Editing a nanobody against sodium/calcium exchanger regulatory protein 1-like 3

The target is sodium/calcium exchanger regulatory protein 1-like 3, from Pleocyemata: MVQFNGTYKMEKNENLEALLEVMEVGMIMRKIALMTKPKVEVKVDDDDTWTIITHGLRRTVTWKFSLGEEKEFTSLDGNKFKASFTLEGDKLIRHNNGGNEAQLDFVREFTDYGIIQHITHRPTGTKCTRTFKRV

The starting nanobody, numbered sequentially like the target, is: QVQLVESGGGLVQPGGSLRLSCAASGFTSSNNYRNWYRQVPGQGLEWVTSISYRGYTAYADSVKGRFTVSRDNPKSTVSLQMNSLKPEDTGVYYCMAGGFNFFGPQHWGQGTQVTVSS

Structure prediction before any mutation:
């Protein structure tokens, strides 16, 4: 059984630059994103409340939610978005309700090694994976 | 600085059509996306659609097949063609500019009223 609770450190990105390019992120910001290695803390409480804390370069964001609950969140880049989350086995699926992220599918797959974040840009089919190591 | 001005709202019968426009100035690469949101009476903001500079689109399920977003990059305008309008489409429609970046803010227009009523 996979443990969700833990601390995870960004280890590698696969195809992130291509994803950022189709999302029209500027070249300077693409370079910053490629160099950034956030730390993520995940806690699931006894009542199945999720807390995900992401420590970025200049900002820490905290997402707290129950599965299926639509809430407003702040992303690491400071933008607000609405989403709900569902869990399918070991995969935490983010269901965006609008914004620029509405063109993306986000899945966090929990493994013994850590987290594999799968991101797909739906209009182009561009896929990116971001691997976080359990520490 | 980005400035956004919406126009084209009005009163229309159910089943009718309207075309909204959003004129923009002050573009940067980090603010190339355009979104339409609407404020439905008694509810919060609801995302309607987005379009990238290159023309990649996404739509809320409630408007797919009825609404079409497009842009005219030389004129710095984004349009929303709204067909088969329903009373639940009533609201104030806002144009928003933003992008993925670590530091970029969202920019919002003032809104334009759309009313779908018999």
């Amino acid at each position: 059984m996979v443990q969700f609770n833990g601390t995870y450190k960004m280890e590698k990105n696969e195809n992130l630059e291509a994803l950022l390019e189709v999302m029209e992120v500027g070249m300077i910001m693409r370079k910053i994103a490629l160099m950034t290695k956030p730390k993520v803390e995940v806690k699931v409480d006894d009542d199945d409340t999720w807390t995900i804390i992401t420590h970025g370069l200049r900002r820490t964001v905290t997402w707290k939610f129950s599965l299926g609950e639509e809430k407003e969140f702040t992303s690491l880049d400071g933008n607000k978005f609405k989403a709900s989350f569902t869990l399918e086995g070991d995969k935490l699926i983010r269901h965006n309700n609008g914004g620029n992220e509405a063109q993306l599918d986000f899945v966090r797959e929990f493994t013994d090694y850590g987290i594999i974040q799968h991101i797909t840009h739906r209009p182009t089919g561009t896929k990116c994976t971001r691997t976080f190591k359990r520490v | 600085q980005v400035q956004l001005v919406e126009s084209g709202g009005g009163l229309v019968q159910p089943g009718g059509s309207l075309r909204l426009s959003c004129a923009a100035s002050g573009f940067t690469s980090s603010n190339n996306y355009r979104n339409w949101y609407r404020q439905v009476p008694g509810q919060g903001l609801e995302w309607v659609t987005s379009i990238s500079y290159r023309g990649y689109t996404a739509y809320a399920d409630s408007v797919k097949g009825r609404f079409t977003v497009s842009r005219d990059n030389p004129k710095s305008t984004v349009s929303l063609q709204m067909n088969s309008l329903k009373p639940e489409d009533t609201g104030v429609y806002y144009c928003m500019a933003g992008g993925f970046n670590f530091f970029g803010p969202q920019h919002w227009g003032q809104g334009t009223q759309v009313t779908v009523s018999s």

All structures and binding changes here are computed predictions, unconfirmed by measurement.

The first round tries Y33N in CDR1, and its predicted effect on affinity is detrimental. The binder's Tyr33 rests against the target's Met23, Glu24 and Asn100 and hydrogen-bonds to Gln103. With asparagine, no reliable pose emerges, perhaps because the short side chain cannot replace the ring.

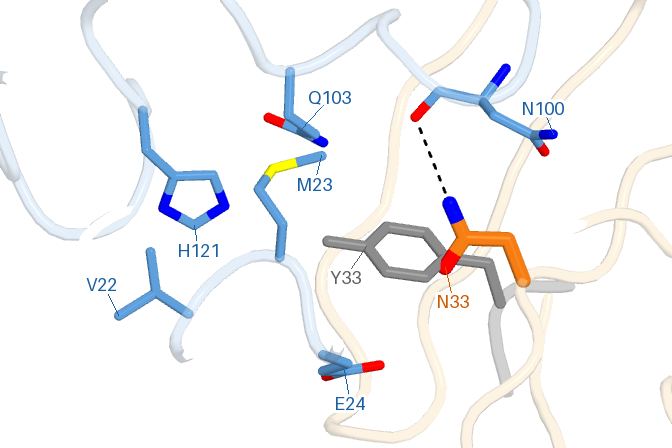
Y33N near target Met23, Glu24 and Asn100, with the old side chain gray, the new one orange and target residues blue. In every panel, a dashed line is a polar contact in that particular model; the text goes by what most predictions agree on, which may be fewer bonds.

Next is Y33F/Y56W, which I'd call about neutral for predicted binding. The binder's Phe33 keeps the ring contacts but gives up the bond to target Gln103. In CDR2, Trp56 covers the target's His121, Pro123 and Thr124 as tyrosine does, and adds Val22. Either both swaps are tolerated or their effects cancel.

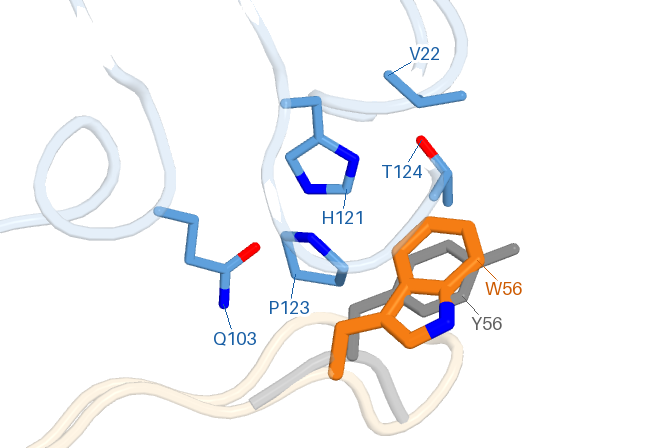
Y56W beside target Val22, His121, Pro123 and Thr124.

I51Q, in CDR2, is predicted to disfavor binding. The binder's Ile51 has no stable hold on the target, and the variant cannot be placed with confidence, so contacts offer no explanation. Isoleucine may support the loop from within.

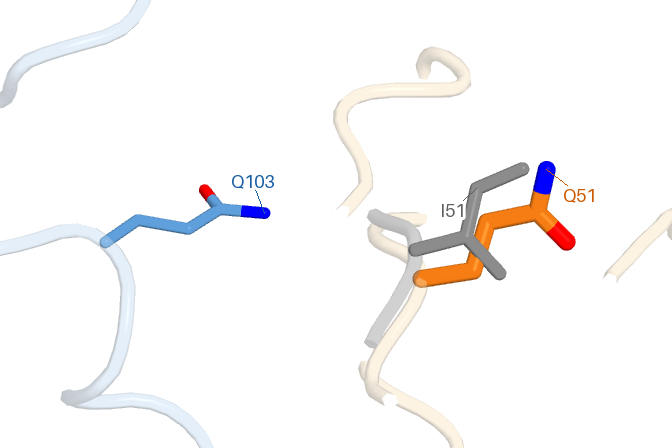
I51Q with target Gln103.

Then comes Y33A/I51F: a much worse binder by prediction, without a dependable pose. Alanine removes the ring facing target Met23 and Asn100, while phenylalanine may crowd the base of CDR2. Either could be responsible.

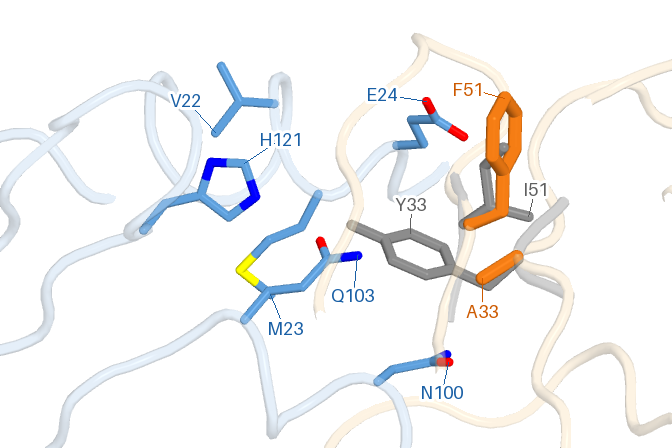
Y33A/I51F overlaid on the earlier pose, near target Met23, Glu24 and Asn100.

Relative to the best design so far, still the original, I51Q/S52K greatly weakens the predicted association. The pose is again uncertain. Since the drop exceeds that of I51Q alone, lysine probably adds harm. Its charge might seem to suit the target's Glu24, but the binder's little Ser52 already hydrogen-bonds there, and a long side chain may not fit.

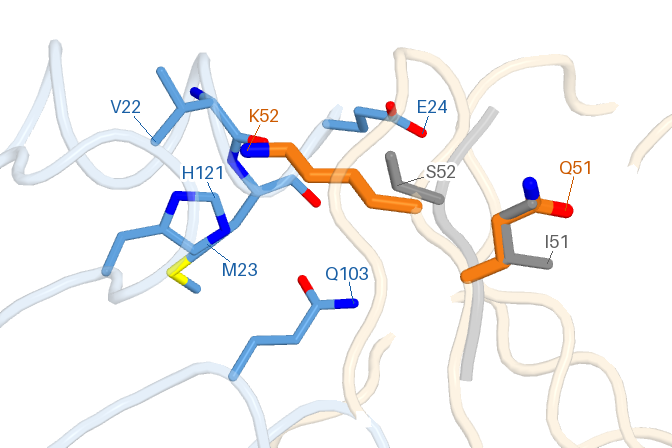
I51Q/S52K overlaid on the earlier pose, near target Glu24.

For Y33F/F100W, the predicted effect on affinity is beneficial, and both edits are carried forward. In CDR3, Trp100 keeps phenylalanine's contacts with the target's Met23, Val25, Glu101 and Leu104, trades Asn100 for Leu20, and hydrogen-bonds to Glu101. Phe33 again keeps its ring contacts. A larger ring with a hydrogen-bond donor plausibly suits this mostly greasy patch, though neither edit is tested alone.

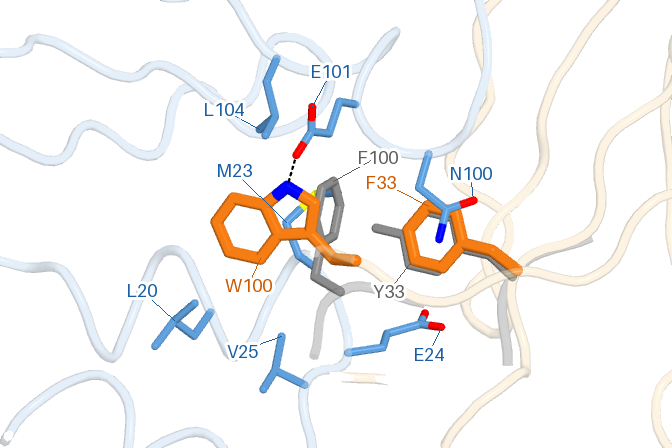
Y33F/F100W among target Leu20, Met23, Val25, Glu101 and Leu104.

I'd call the next pair, F33A/Y56N, a heavy loser for predicted binding. It strips two rings from the binder, one against target Met23 and Asn100 and the other against His121, Pro123 and Thr124. No convincing pose remains, and the loss cannot be divided between them.

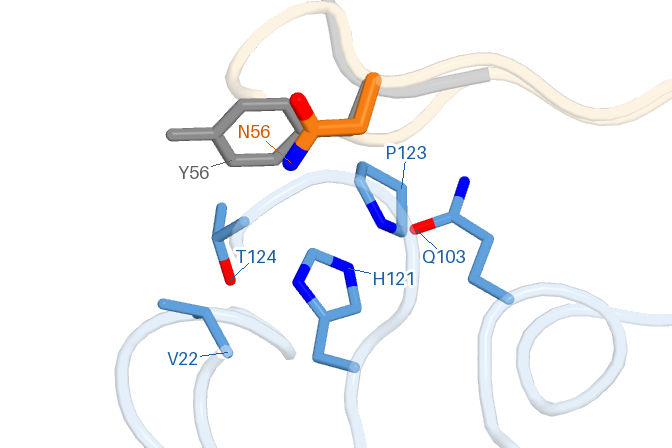
Y56N overlaid on the earlier pose, near target His121, Pro123 and Thr124.

G98S, in CDR3, disfavors binding in the model. The binder's Gly98 bonds through its backbone to target Asn100, and serine also bonds to that residue. But the binder's Asn35 loses its contacts with target Gly99 and Asn100, and its Ser50 loses a bond to Gln103. In this setting, the added side chain seems to unsettle nearby contacts.

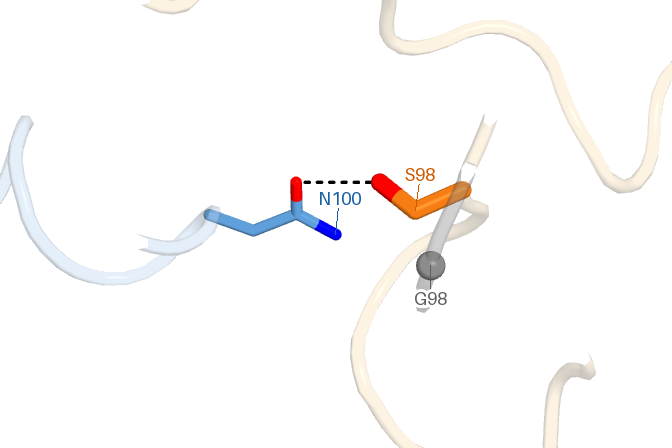
G98S beside target Asn100.

The following round brings N32H/G99Y: a worse predicted binder. In CDR1, His32 loses asparagine's faint contact with target Glu24. In CDR3, Tyr99 only grazes target Asn100, where glycine brushes both Asn79 and Asn100. The binder's Asn35 and Tyr37 also let go of target Gly99. Despite some new contacts elsewhere, the extra bulk appears poorly used.

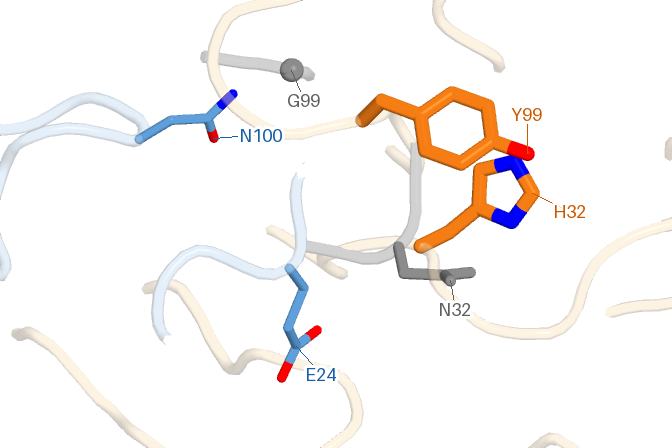
N32H/G99Y with target Glu24 and Asn100.

Against the best design so far, F103H strengthens the predicted association and is kept. In CDR3, Phe103 leans on the target's Met29. Histidine instead sits against target Met23 and Asn100, hydrogen-bonding to the backbone of the first and also to the second. The binder's neighboring Phe102 gains contacts with target Leu20 and Val25. A polar ring seems able to use partners that phenylalanine cannot.

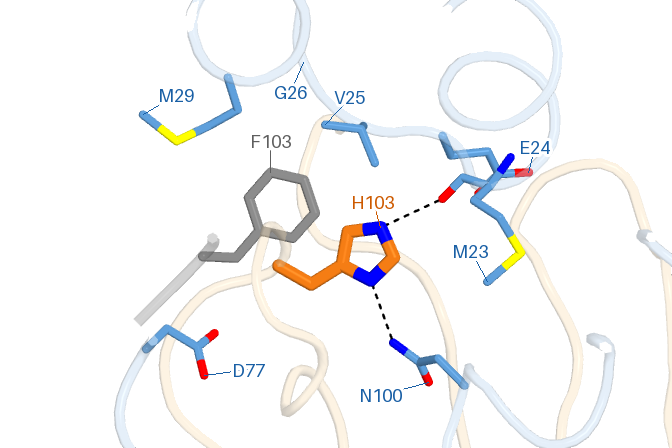
F103H near target Met23, Met29 and Asn100.

With G98S/Q106R, the expected effect on affinity is strongly detrimental. The binder's Ser98 now only skims target Asn100. Further along CDR3, Arg106 loses glutamine's light touch on target Asn79 and Lys80, and the binder's Phe33 slips off Met23 and Gln103. Repulsion from Lys80 is conceivable, but the arginine's share is not isolated.

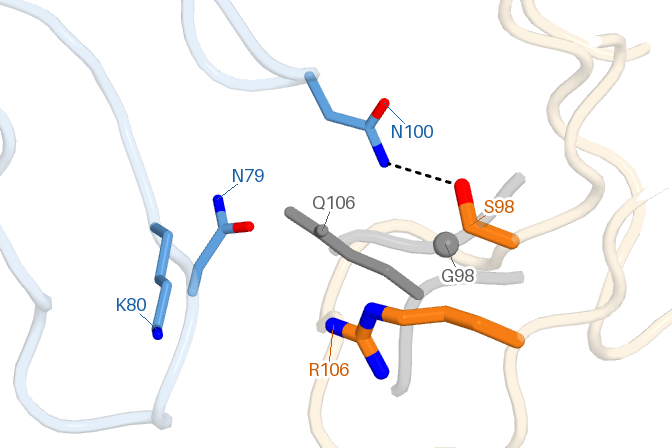
G98S/Q106R with target Asn79, Lys80 and Asn100.

As for S50T/P105F, I'd call it a big loser for modelled binding. In CDR2, Thr50 swaps serine's bond to target Gln103 for one to the backbone of target Gly99. In CDR3, Phe105 finds no lasting partner, where proline brushes target Asn79. The binder's Phe102 loses target Leu20 and Val25, and its His103 loses the bond to Met23, suggesting that CDR3 has shifted.

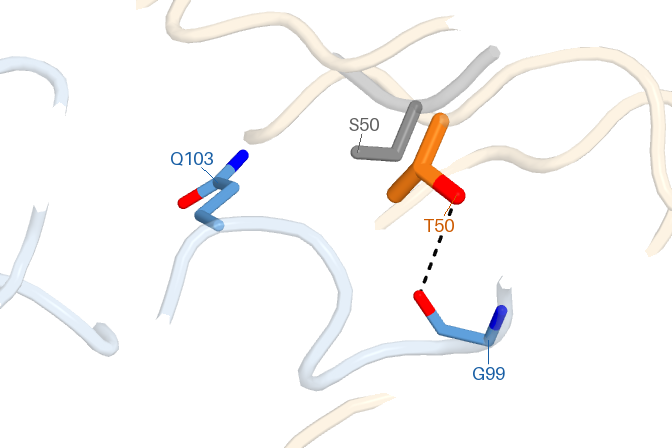
S50T with target Gly99 and Gln103.

G98S/P105R strongly favors predicted binding, and the pair joins the best design so far. The binder's Ser98 and the backbone of its Gly99 both hydrogen-bond to target Asn100. Its Asn35 and Tyr37 gain bonds to the backbone of target Gly99 and Asn97, respectively, although Phe33 leaves Met23 and Gln103.

Arg105 itself makes no consistent contact. Given how G98S fares in earlier rounds, replacing proline may let CDR3 settle around the serine. That is only an inference, since P105R is never tried alone.

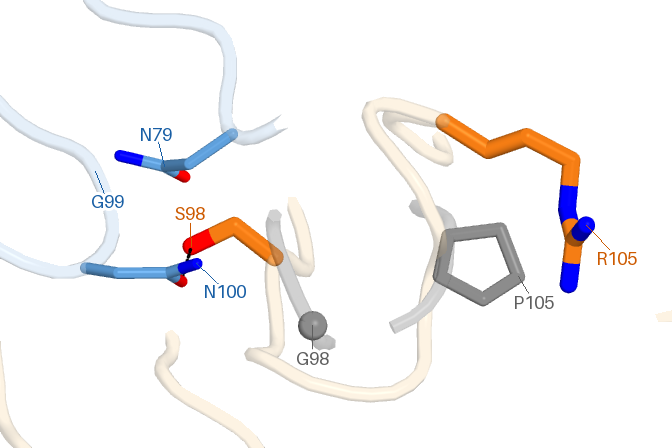
G98S/P105R with target Asn79, Gly99 and Asn100.

Next, F33N/A58S: a far worse binder in the calculation, with no trustworthy pose. The binder loses the ring lying on target Asn100, and CDR2 gains a hydroxyl where Ala58 nestles against target Ala102 and Gln103. The result echoes Y33N, though serine may contribute too.

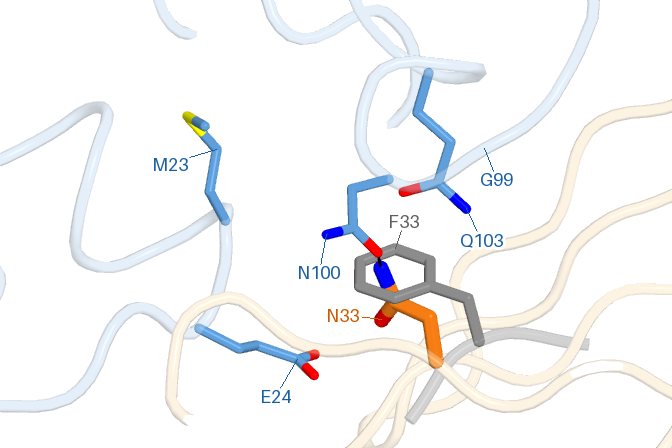
F33N near target Met23, Asn100 and Gln103.

Compared with the best design so far, W100F/Q106K sharply weakens the computed association. By now the binder's Trp100 bonds to the backbone of target Met23 and spreads over Met23, Val25, Met29, Asn79, Asn100 and Glu101. Phenylalanine picks up Leu104 but loses that bond, along with Val25, Met29 and Asn79.

The binder's Lys106 bonds to the backbone of target Lys80, which glutamine only grazes, while its Asn35 and Tyr37 lose their bonds to the target backbone. The smaller ring is a plausible cause, but lysine cannot be excluded.

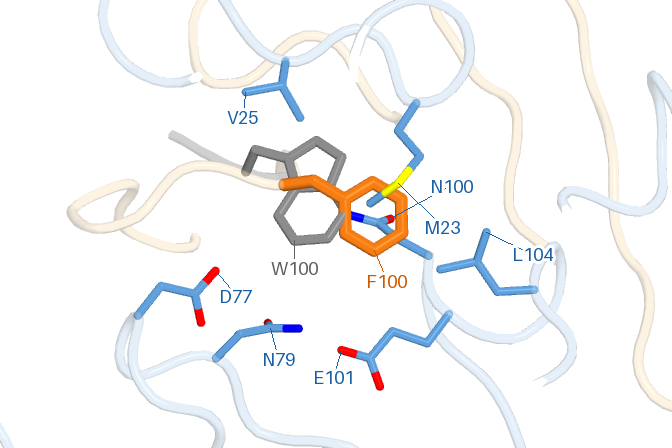
W100F among target Met23, Val25, Asn79, Asn100 and Glu101.

For N35Q/H103T, the predicted effect on affinity is severely detrimental. In CDR1, the longer Gln35 touches target Gly99 and bonds to Asn100, but loses asparagine's bond to the Gly99 backbone. The binder's Tyr37 also releases target Asn97. Its His103 by now only brushes target Gly78, and threonine likewise brushes Asp77. Disturbed backbone bonding may explain the drop, though the edits are not separated.

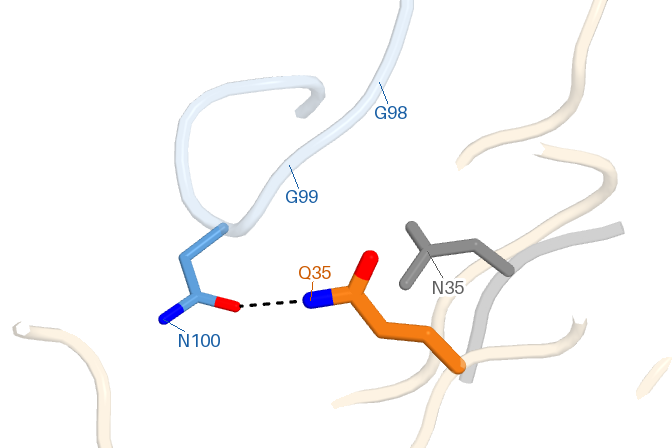
N35Q with target Gly98, Gly99 and Asn100.

The best design overall carries Y33F/G98S/F100W/F103H/P105R and is predicted to bind far better than the start, with a confidently modelled interface: QVQLVESGGGLVQPGGSLRLSCAASGFTSSNNFRNWYRQVPGQGLEWVTSISYRGYTAYADSVKGRFTVSRDNPKSTVSLQMNSLKPEDTGVYYCMASGWNFHGRQHWGQGTQVTVSS

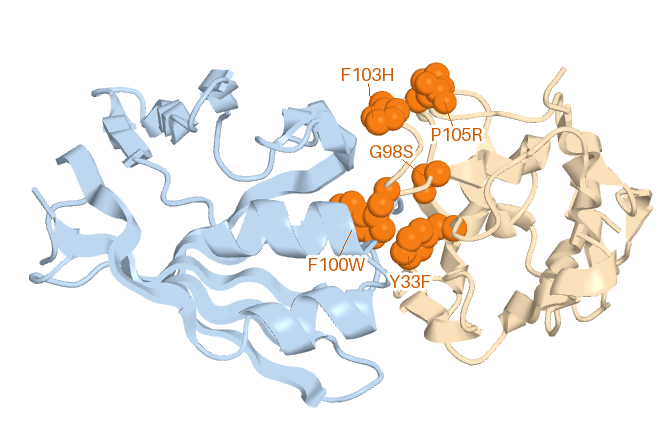
The whole final complex, with the target pale blue, the binder pale orange and the changed side chains as orange spheres.

The predictions favor a binder that grips the target's loop from Asn97 to Gln103 with well-placed hydrogen bonds, here from the binder's Asn35, Tyr37, Ser98 and the backbones of Gly99 and Tyr56. Its Trp47 and small Ala58 fit against the same loop. Around the target's Glu21 and Glu24, they favor keeping the binder's Ser52, the backbone bond from Tyr53, and Arg54, which forms a salt bridge with Glu21.

They also favor aromatic rings on the binder: tyrosine or phenylalanine at 33 against target Asn100, tyrosine or possibly tryptophan at 56 over His121, Pro123 and Thr124, and tryptophan at 100 against Met23 and Val25. Histidine is preferred to phenylalanine at binder position 103, although its hydrogen bonds do not persist in the final model. Ser98 is favored only alongside Arg105.

The predictions argue against shrinking those rings or replacing the binder's Ile51. More tentatively, since these edits come in pairs, they discourage extra bulk at binder positions 35, 50, 52 and 99, and a positive charge at 106.